Target, bacteriocin immunity protein from Listeria weihenstephanensis (possibly one domain of it): MEQGSKQLVHELYNSLEQPDMKEVKDALLKVYAKLKDEDSKDNIALIGPLVKFIYFTAFAQKLHFNEEQNKLIGKLSDIGKTAHPEGLLRPSIRPF
Starting design, an antibody Fv with each chain numbered sequentially from its first residue: VH: EVQLVESGGGLIQPGGSLRLSCAASGLTSSDDFTSWVRQAPGKGLEWVSVIFPGGITLYADSVKGRFTISRDNSKNTLYLQMNSLRAEDTAVYYCARDENRSESWGQGTLVTVSS VL: DIQMTQSPSSLSASVGDRVTITCQASQDVGKFLNWYQQKPGKAPKLLIYDASKLDTGVPSRFSGSGSGTDFTFTISSLQPEDIATYYCQQLYPDSLTFGQGTRLEIK

A model of the two together, with the target as the first chain:
């Protein structure tokens, strides 16, 4: 069975060794603390906004992810897409 | 050095559709951030859409539901499908690519929406 | 959407002058702010990202500062090639809104 979102967030966090990843790591920790061991609607609803924040931060701060990190983010992205329609209005303030 | 060339602009009636292309030449990577930004004649810059690594897309409120950003990595080409065009969509459309902490822009393609 | 307001809308300055442009966000955007230069007839060029970091190859006379809602862009000693319109852009989720621009001319 594929990894759940909590394990993926854990692995992504540990893979981020660069010092310029502080805002991404902080967001991963905040979401990790809210995730349950089994993926639920509640878990999946947190992952979509998390992935969006990661990509926005990478765009804004010129962050570069390696191949392993991009694969982990991609898996999280796939999980997050199952919870929310694209384009649904979300606050522009950090959702977590 | 990456070079970007937009194409597909033209004159179209309101309600019509156009598809813009942005072809990249040179060395590119699949983890790029690519986007469309427009500028109405004599006006400022307006963000239109972005596609992130992993395929997540975002749209400005003014185009949401009418425009679709996409890319074909095998052709190094970014697309913008524009439907239900309105007069306020008249602008020069730029594509931009953020690759390896380097940002490149095309020179733009003009879209005119007029009766 | 987050609104970005630039001041002034236009200005004229002499070569060698210190030039300051400000940008105000309608909401706290942290340091998620870019500054762009657009010369007449050309595509925009990124100068500053993350509020204060110079993009590669950008001359050191350009600088940026600020966080939250109030941001400042400075040219320490204006050069003739700096004739352009300057834009701020916020990159706070889920939008990438530009300010209305500041037109800079040389006297």
């Amino acid at each position: 069975m594929e990894q759940g979102s909590k394990q993926l967030v854990h692995e992504l966090y540990n893979s981020l060794e660069q010092p310029d990843m502080k805002e991404v790591k902080d967001a991963l920790l905040k979401v990790y603390a809210k995730l349950k061991d089994e993926d639920s609607k509640d878990n999946i609803a947190l992952i979509g906004p998390l992935v969006k924040f990661i990509y926005f931060t990478a765009f804004a701060q010129k962050l570069h992810f390696n191949e392993e990190q991009n694969k982990l983010i991609g898996k999280l992205s796939d999980i997050g897409k199952t919870a929310h329609p694209e384009g649904l209005l979300r606050p522009s303030i950090r959702p977590f | 050095e990456v070079q970007l060339v937009e194409s597909g602009g033209g004159l179209i009636q309101p309600g019509g559709s156009l598809r813009l292309s942005c072809a990249a030449s040179g060395l590119t990577s699949s983890d790029d951030f690519t986007s469309w930004v427009r500028q109405a004649p004599g006006k400022g810059l307006e963000w239109v859409s972005v596609i992130f690594p992993g395929g997540i897309t975002l749209y400005a409120d003014s185009v949401k539901g009418r425009f679709t950003i996409s890319r074909d990595n095998s052709k190094n080409t970014l697309y913008l499908q524009m439907n239900s065009l309105r007069a306020e969509d008249t602008a020069v459309y730029y594509c931009a690519r953020d690759e390896n902490r380097s940002e490149s822009w095309g020179q733009g393609t003009l879209v005119t929406v007029s009766s | 959407d987050i609104q970005m307001t630039q001041s002034p809308s236009s200005l004229s300055a002499s070569v060698g002058d210190r030039v300051t442009i400000t940008c105000q966000a309608s909401q706290d955007v942290g340091k998620f702010l870019n500054w762009y230069q657009q010369k007449p007839g050309k595509a925009p060029k990124l100068l500053i990202y993350d509020a204060s970091k110079l993009d590669t190859g950008v001359p050191s006379r350009f600088s940026g500062s600020g966080s939250g809602t109030d941001f400042t862009f400075t040219i320490s000693s204006l050069q003739p090639e700096d004739i352009a319109t300057y834009y701020c852009q916020q990159l706070y989720p889920d939008s990438l809104t530009f300010g209305q621009g500041t037109r800079l001319e040389i006297k």

Structures and outcomes alike are computed here; no effect described below has been tested in the lab.

## Design 1: heavy-chain D98K, light-chain D50Y / P93K

In the parent sequence, here the starting design, heavy-chain D98 (CDR-H3) forms a salt bridge with target K62 and also touches F59. Light-chain D50 (CDR-L2) hydrogen-bonds to target Q61, and light-chain P93 (CDR-L3) sits against target F56. So, the D98K/D50Y/P93K variant versus the parent sequence: the variant is predicted to bind weaker. K98 keeps only F59, and the salt bridge from heavy-chain E103 to K62 goes too. Y50 hydrogen-bonds to target E23 and stays against Q61, while K93 makes only glancing contact with F56 and I93. One likely factor is like charge, since D98K puts a lysine near target K62, but the three mutations can't be separated.

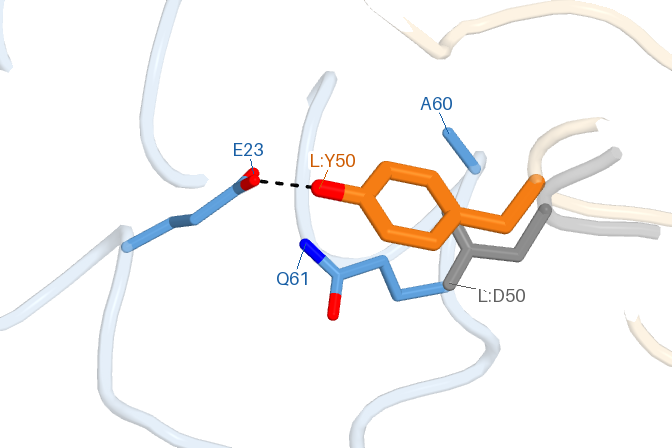
Light-chain D50Y with target residues E23, A60 and Q61; the old side chain is gray, the new one orange and the target's residues blue. Here and below, any dashes link polar atoms that lie close in one sampled model; only those that persist from model to model count as bonds in the text.

## Design 2: heavy-chain I56H

Heavy-chain I56 (CDR-H2) lies against the ring of target Y55 in the parent sequence. As a result of I56H, predicted affinity toward the target is lost. H56 holds no lasting contact with the target, and heavy-chain D98 no longer touches F59. Histidine is more polar than isoleucine, which probably makes it a poorer partner for the aromatic face of Y55.

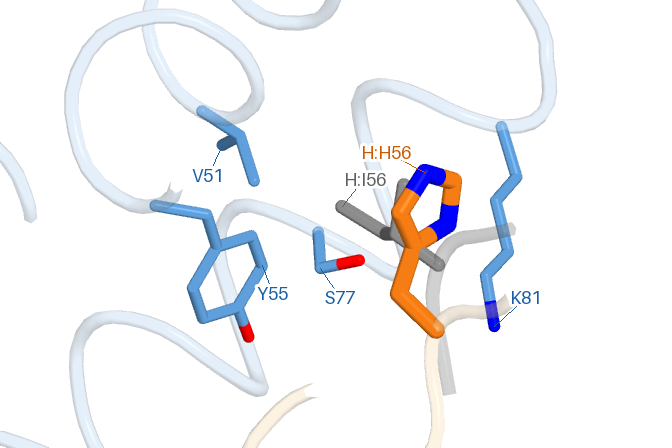
Heavy-chain I56H with target residues V51, Y55, S77 and K81.

## Design 3: light-chain L91Y

Light-chain L91 (CDR-L3) nestles against target F59 and A60. Introduced into the parent sequence, L91Y is predicted to produce a large loss in binding to the target. The modelled placement of the complex is too uncertain for any new contacts to be read. Tyrosine is bulkier than leucine and carries a polar hydroxyl, so it may simply not fit beside F59 and A60.

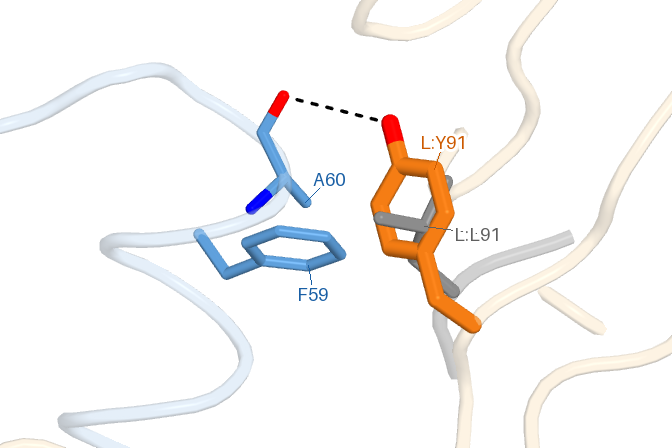
Light-chain L91Y with target residues F59 and A60.

## Design 4: light-chain D50E / L91M

Both positions return here with milder swaps. In the parent sequence D50 hydrogen-bonds to target Q61 and rests against it, and L91 covers F59 and A60. Should D50E/L91M be adopted, the target is expected to be held more weakly. Yet E50 keeps the hydrogen bond and the contact with Q61, and M91 still reaches F59 and A60. The listed contacts don't explain the loss, and nothing here shows which mutation is responsible.

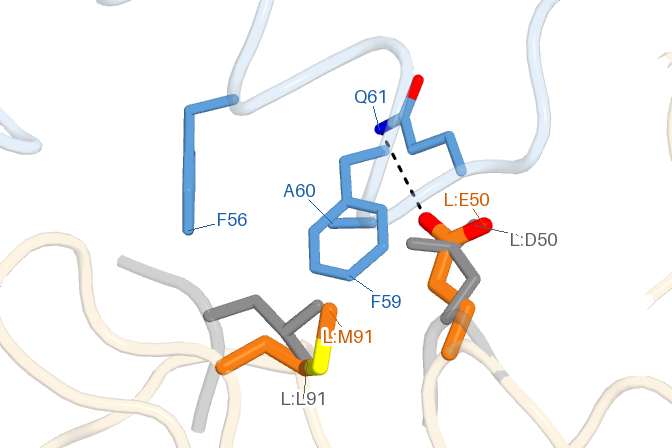
Light-chain L91M and D50E with target residues F56, F59, A60 and Q61.

## Design 5: light-chain Y49E

Light-chain Y49 is a framework residue, but it touches the target all the same, lying against Q61 and K62. Honestly, the Y49E mutant looks like a big step backward in the predictions. No reliable placement emerges, so its contacts can't be read. Glutamate could in principle attract the positive charge of K62, but it lacks tyrosine's broad ring, and that lost surface probably matters more.

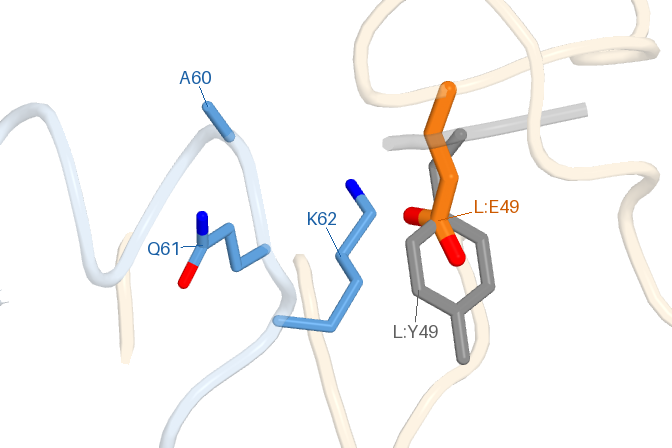
Light-chain Y49E with target residues A60, Q61 and K62.

## Design 6: heavy-chain D31H / F33L / F52Y

In the parent sequence heavy-chain D31 (CDR-H1) has no lasting contact with the target. F33 (CDR-H1) covers Y55, A58 and F59, and F52 (CDR-H2) sits against Y55 and F56. So, the D31H/F33L/F52Y variant versus the parent sequence: the variant is predicted to bind far weaker. The model again gives no trustworthy placement. F33L removes an aromatic ring from a greasy, ring-rich patch and F52Y adds a hydroxyl to it; either could contribute, but the design doesn't say which.

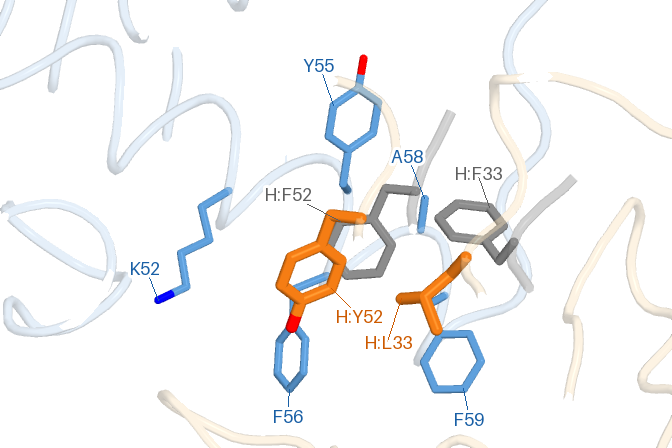
Heavy-chain F52Y and F33L with target residues K52, Y55, F56, A58 and F59.

## Design 7: heavy-chain I56R

This is the I56 position again, where the isoleucine leans on target Y55. As a result of I56R, predicted affinity toward the target is lost. R56 makes no lasting contact, and light-chain P93 lets go of F56. As with histidine, a polar side chain gives up the oily contact with Y55, and here it also brings a positive charge. That is the likely reason, though the change at P93 shows the effect isn't purely local.

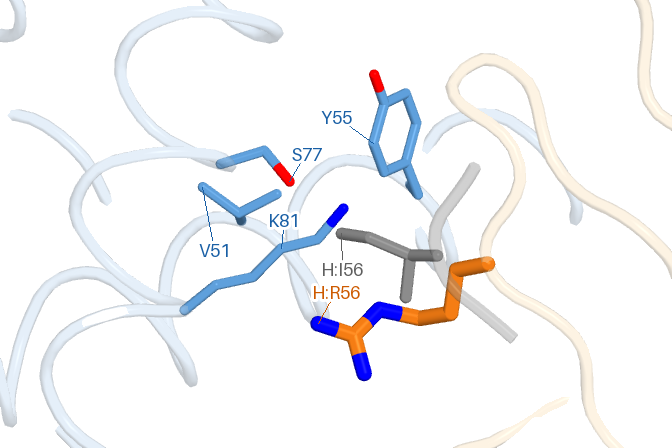
Heavy-chain I56R with target residues V51, Y55, S77 and K81.

## Design 8: heavy-chain F52L

The parent sequence has F52 against target Y55 and F56. Introduced into it, F52L is predicted to produce a gain in binding to the target. L52 still touches both residues. Around it, heavy-chain F33 picks up F56 but drops A58, heavy-chain R101 loses its salt bridge with D20, and light-chain L96 moves off F59. Leucine is smaller than phenylalanine, which may let neighbouring side chains resettle, but the contact changes alone don't account for the gain. F52L is carried forward, so the parent sequence now has L52.

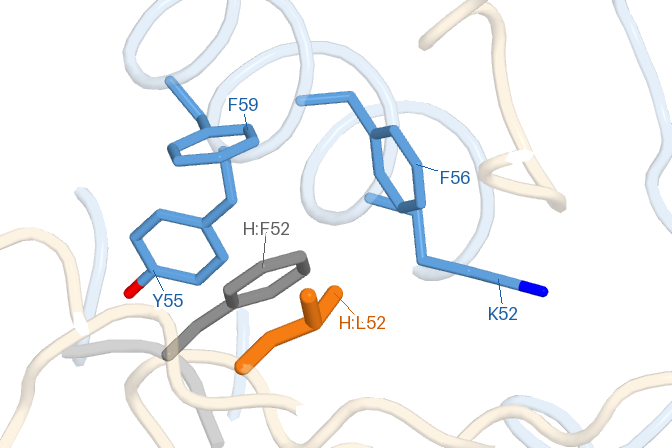
Heavy-chain F52L with target residues K52, Y55, F56 and F59.

## Design 9: heavy-chain D31Y / L58F, light-chain F32Y

D31 still has no lasting contact, and heavy-chain L58 (CDR-H2) sits against target F56. Light-chain F32 (CDR-L1) touches F53, T57, A60 and Q61. Should D31Y/L58F/F32Y be adopted, the target is expected to be held more weakly. Y31 does gain contact with target N70, and F58 stays on F56. Y32 keeps A60 and Q61 but gives up F53 and T57. Tyrosine's extra hydroxyl may suit that partly greasy pocket less well, though the three mutations arrive together and the blame can't be assigned.

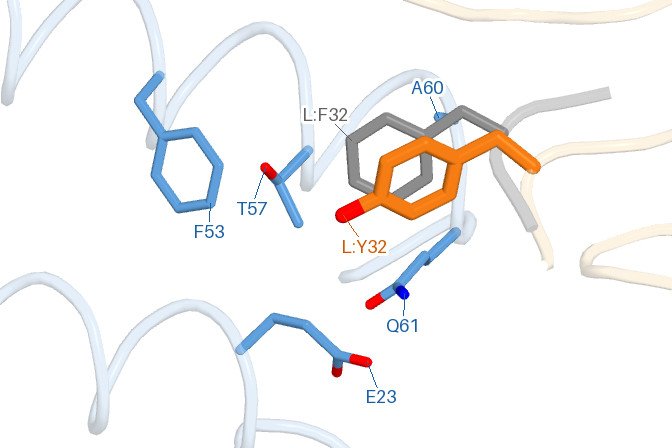
Light-chain F32Y with target residues E23, F53, T57, A60 and Q61.

## Design 10: light-chain P93T

In the parent sequence P93 lies against target F53 and F56. Honestly, the P93T mutant looks like an improvement in the predictions. That isn't obvious from the residue itself, because T93 only grazes F56 and I93. Elsewhere, heavy-chain V50 and L52 now reach F59 and F33 regains A58, while F33 loses F56, D98 loses F59 and R101 loses K62. The gain may come from this wider resettling, but the contacts don't settle the matter. P93T joins F52L in the parent sequence.

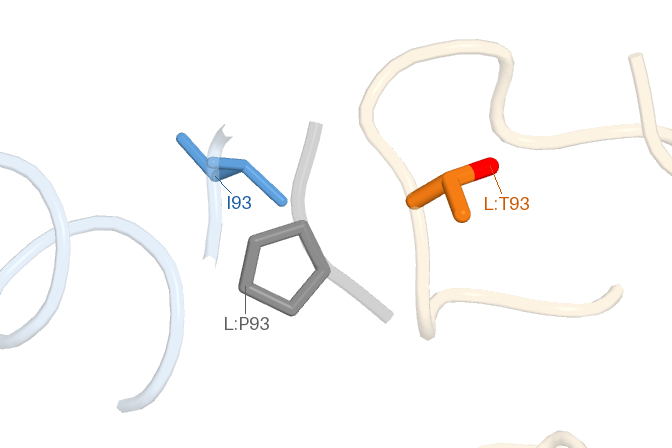
Light-chain P93T with target residue I93, the old binder laid onto the new pose.

## Design 11: heavy-chain F33Y / G54V

F33 now touches target A58 and F59. Heavy-chain G54 (CDR-H2) has no side chain to offer, but its backbone hydrogen-bonds to target K81. So, the F33Y/G54V variant versus the parent sequence: the variant is predicted to bind tighter. Y33 keeps A58 and F59 and adds Y55. V54 keeps the backbone hydrogen bond and now also covers Y55 and S77. Heavy-chain I56 reaches V51 as well. Extra nonpolar surface from valine is a plausible contributor, but the pair isn't separated. Both mutations go into the parent sequence.

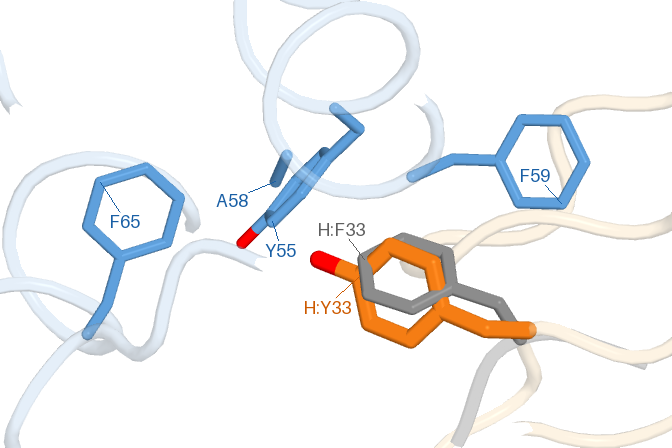
Heavy-chain F33Y with target residues Y55, A58, F59 and F65.

## Design 12: light-chain L91I

L91 rests against target A60 in this parent sequence. As a result of L91I, predicted affinity toward the target is lost. I91 touches both F59 and A60, so on paper it covers more, while light-chain D50 moves off Q61. Isoleucine is as oily as leucine but shaped differently, and the pocket may be sensitive to that shape; the contacts themselves don't explain the loss.

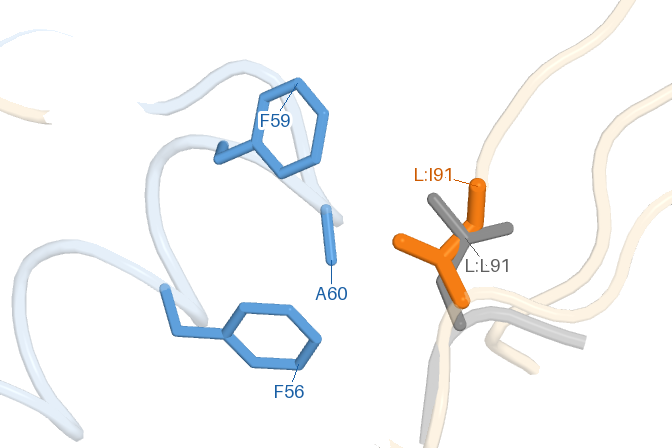
Light-chain L91I with target residues F56, F59 and A60.

## Design 13: heavy-chain L52Y, light-chain F32Y

L52 covers target Y55, F56 and F59, and light-chain F32 touches E23, T57, A60, Q61 and R94. Introduced into the parent sequence, L52Y/F32Y is predicted to produce a loss in binding to the target. Y52 reaches the same three residues as before. Y32 gains hydrogen bonds to E23 and R94 but drops T57. Further off, heavy-chain V54 loses S77 and its backbone hydrogen bond to K81, and I56 loses V51. New polar contacts seem not to repay the disturbance along CDR-H2, though either mutation could be at fault.

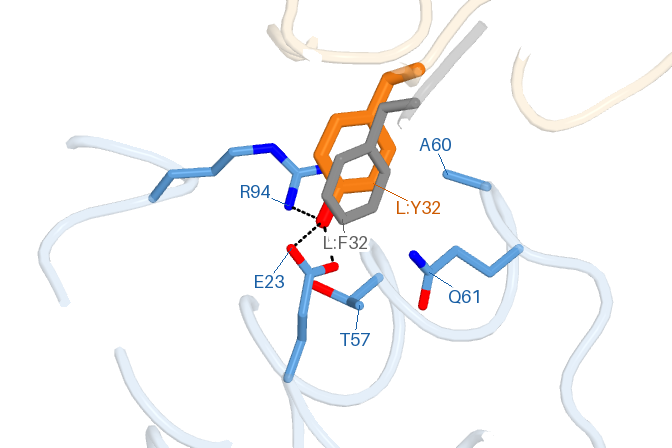
Light-chain F32Y with target residues E23, T57, A60, Q61 and R94.

## Design 14: heavy-chain D31Y / E99T / N100P

None of these three residues has a lasting contact in the parent sequence: D31 is in CDR-H1, and E99 and N100 are in CDR-H3. Should D31Y/E99T/N100P be adopted, the target is expected to be held more tightly. Y31 lies against N70, P100 sits on H64 and T99 just brushes H64. Heavy-chain Y33 also reaches H64 and hydrogen-bonds to the backbone of L63, while R101 loses K62. Turning three idle positions toward the target probably helps, but no single one can take the credit. All three mutations enter the parent sequence.

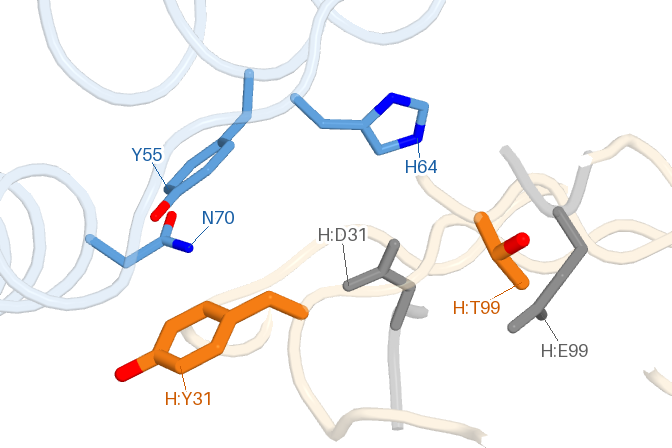
Heavy-chain D31Y and E99T with target residues Y55, H64 and N70.

## Design 15: heavy-chain Y31K / Y33A / L52F

Y31 touches target N70, and L52 covers Y55, F56 and F59. Y33 touches A58, F59 and H64 and hydrogen-bonds to the backbone of L63. Honestly, the Y31K/Y33A/L52F mutant looks like a step backward in the predictions. K31 stays on N70 and F52 keeps all three of its partners, but A33 is left with F59 alone. Heavy-chain D98 also loses a hydrogen bond to H64, and light-chain K53 a salt bridge with D20. Alanine is too small to replace tyrosine's ring and hydroxyl, a likely cause, though not an isolated one.

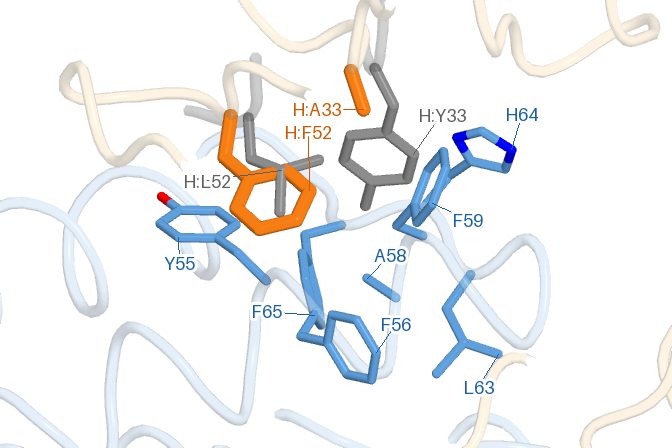
Heavy-chain Y33A and L52F with target residues Y55, F56, A58, F59, L63, H64 and F65.

## Design 16: heavy-chain P53W

Heavy-chain P53 (CDR-H2) sits against target Y55. So, the P53W variant versus the parent sequence: the variant is predicted to bind weaker. W53 keeps Y55 and adds G74, but the D98 hydrogen bond to H64 and the K53 salt bridge with D20 both disappear. Tryptophan is much larger than proline, and making room for it may cost those polar contacts elsewhere.

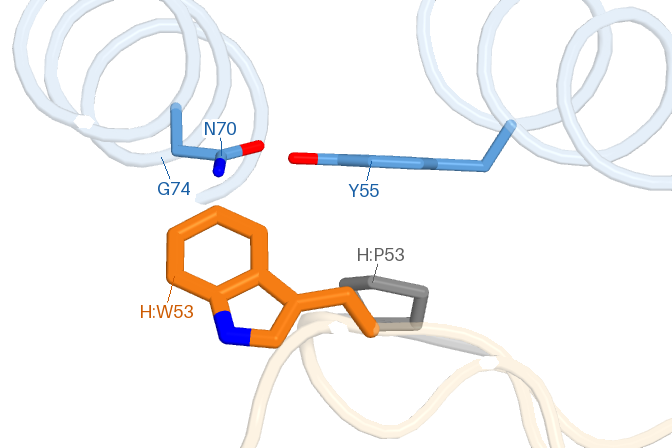
Heavy-chain P53W with target residues Y55, N70 and G74.

## Design 17: light-chain D50L / Y92F

D50 hydrogen-bonds to target Q61 and rests against it. Light-chain Y92 (CDR-L3) touches R94 and makes a backbone hydrogen bond to it. As a result of D50L/Y92F, predicted affinity toward the target is neither gained nor lost. L50 stays on Q61 without the hydrogen bond, and F92 keeps everything Y92 had, as expected if its hydroxyl isn't needed there. Either the Q61 hydrogen bond is worth little, or something offsets its loss. The parent sequence stays as it was.

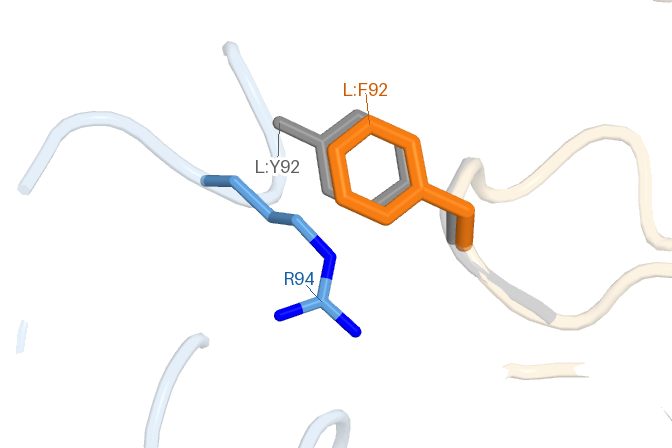
Light-chain Y92F with target residue R94.

## Best design

The best design overall is Design 14, predicted to bind far better than the starting design. It carries heavy-chain D31Y, F33Y, F52L, G54V, E99T and N100P, and light-chain P93T.

Final design: VH: EVQLVESGGGLIQPGGSLRLSCAASGLTSSYDYTSWVRQAPGKGLEWVSVILPVGITLYADSVKGRFTISRDNSKNTLYLQMNSLRAEDTAVYYCARDTPRSESWGQGTLVTVSS VL: DIQMTQSPSSLSASVGDRVTITCQASQDVGKFLNWYQQKPGKAPKLLIYDASKLDTGVPSRFSGSGSGTDFTFTISSLQPEDIATYYCQQLYTDSLTFGQGTRLEIK

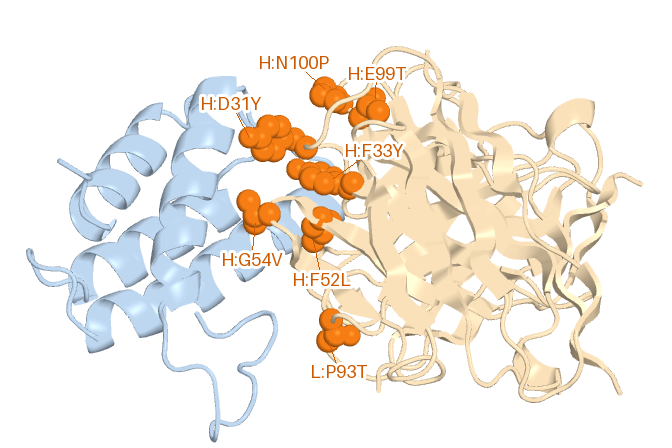
The whole final complex, target pale blue and binder pale orange, with the side chains that differ from the start as orange spheres.

## What this target wants from a binder

The predictions favor a mostly nonpolar heavy-chain surface over the target's aromatic patch, Y55, F56 and F59. Position 56 wants an oily side chain, since histidine and arginine each fail there alone. Position 52 favors leucine: it beats phenylalanine directly, and later returns to tyrosine or phenylalanine lose, though always alongside other mutations. Position 53 is better as compact proline than as tryptophan. Valine at 54 and tyrosine at 33 look useful, but they arrive together. At 33, leucine and alanine appear only in losing combinations.

On the light chain, position 91 is the strictest. Leucine beats tyrosine and isoleucine on their own, and methionine loses in company. Y49 should keep its ring rather than become glutamate. Phenylalanine at 32 looks safer than tyrosine, which appears only in two losing combinations. Threonine is favored over proline at 93, for reasons the contacts leave open. Position 50 is less clear: leucine is tolerated alongside Y92F, while tyrosine and glutamate sit in losing combinations.

Around the edge, acidic residues suit K62, where heavy-chain D98 and E103 both form salt bridges, and a lysine at 98 is best avoided. Tyrosine at 31 and proline at 100 give contact with N70 and H64, but their separate worth is unknown; tyrosine at 31 also appears in a losing combination. More contacts don't guarantee a better prediction, as L91I and P53W both show.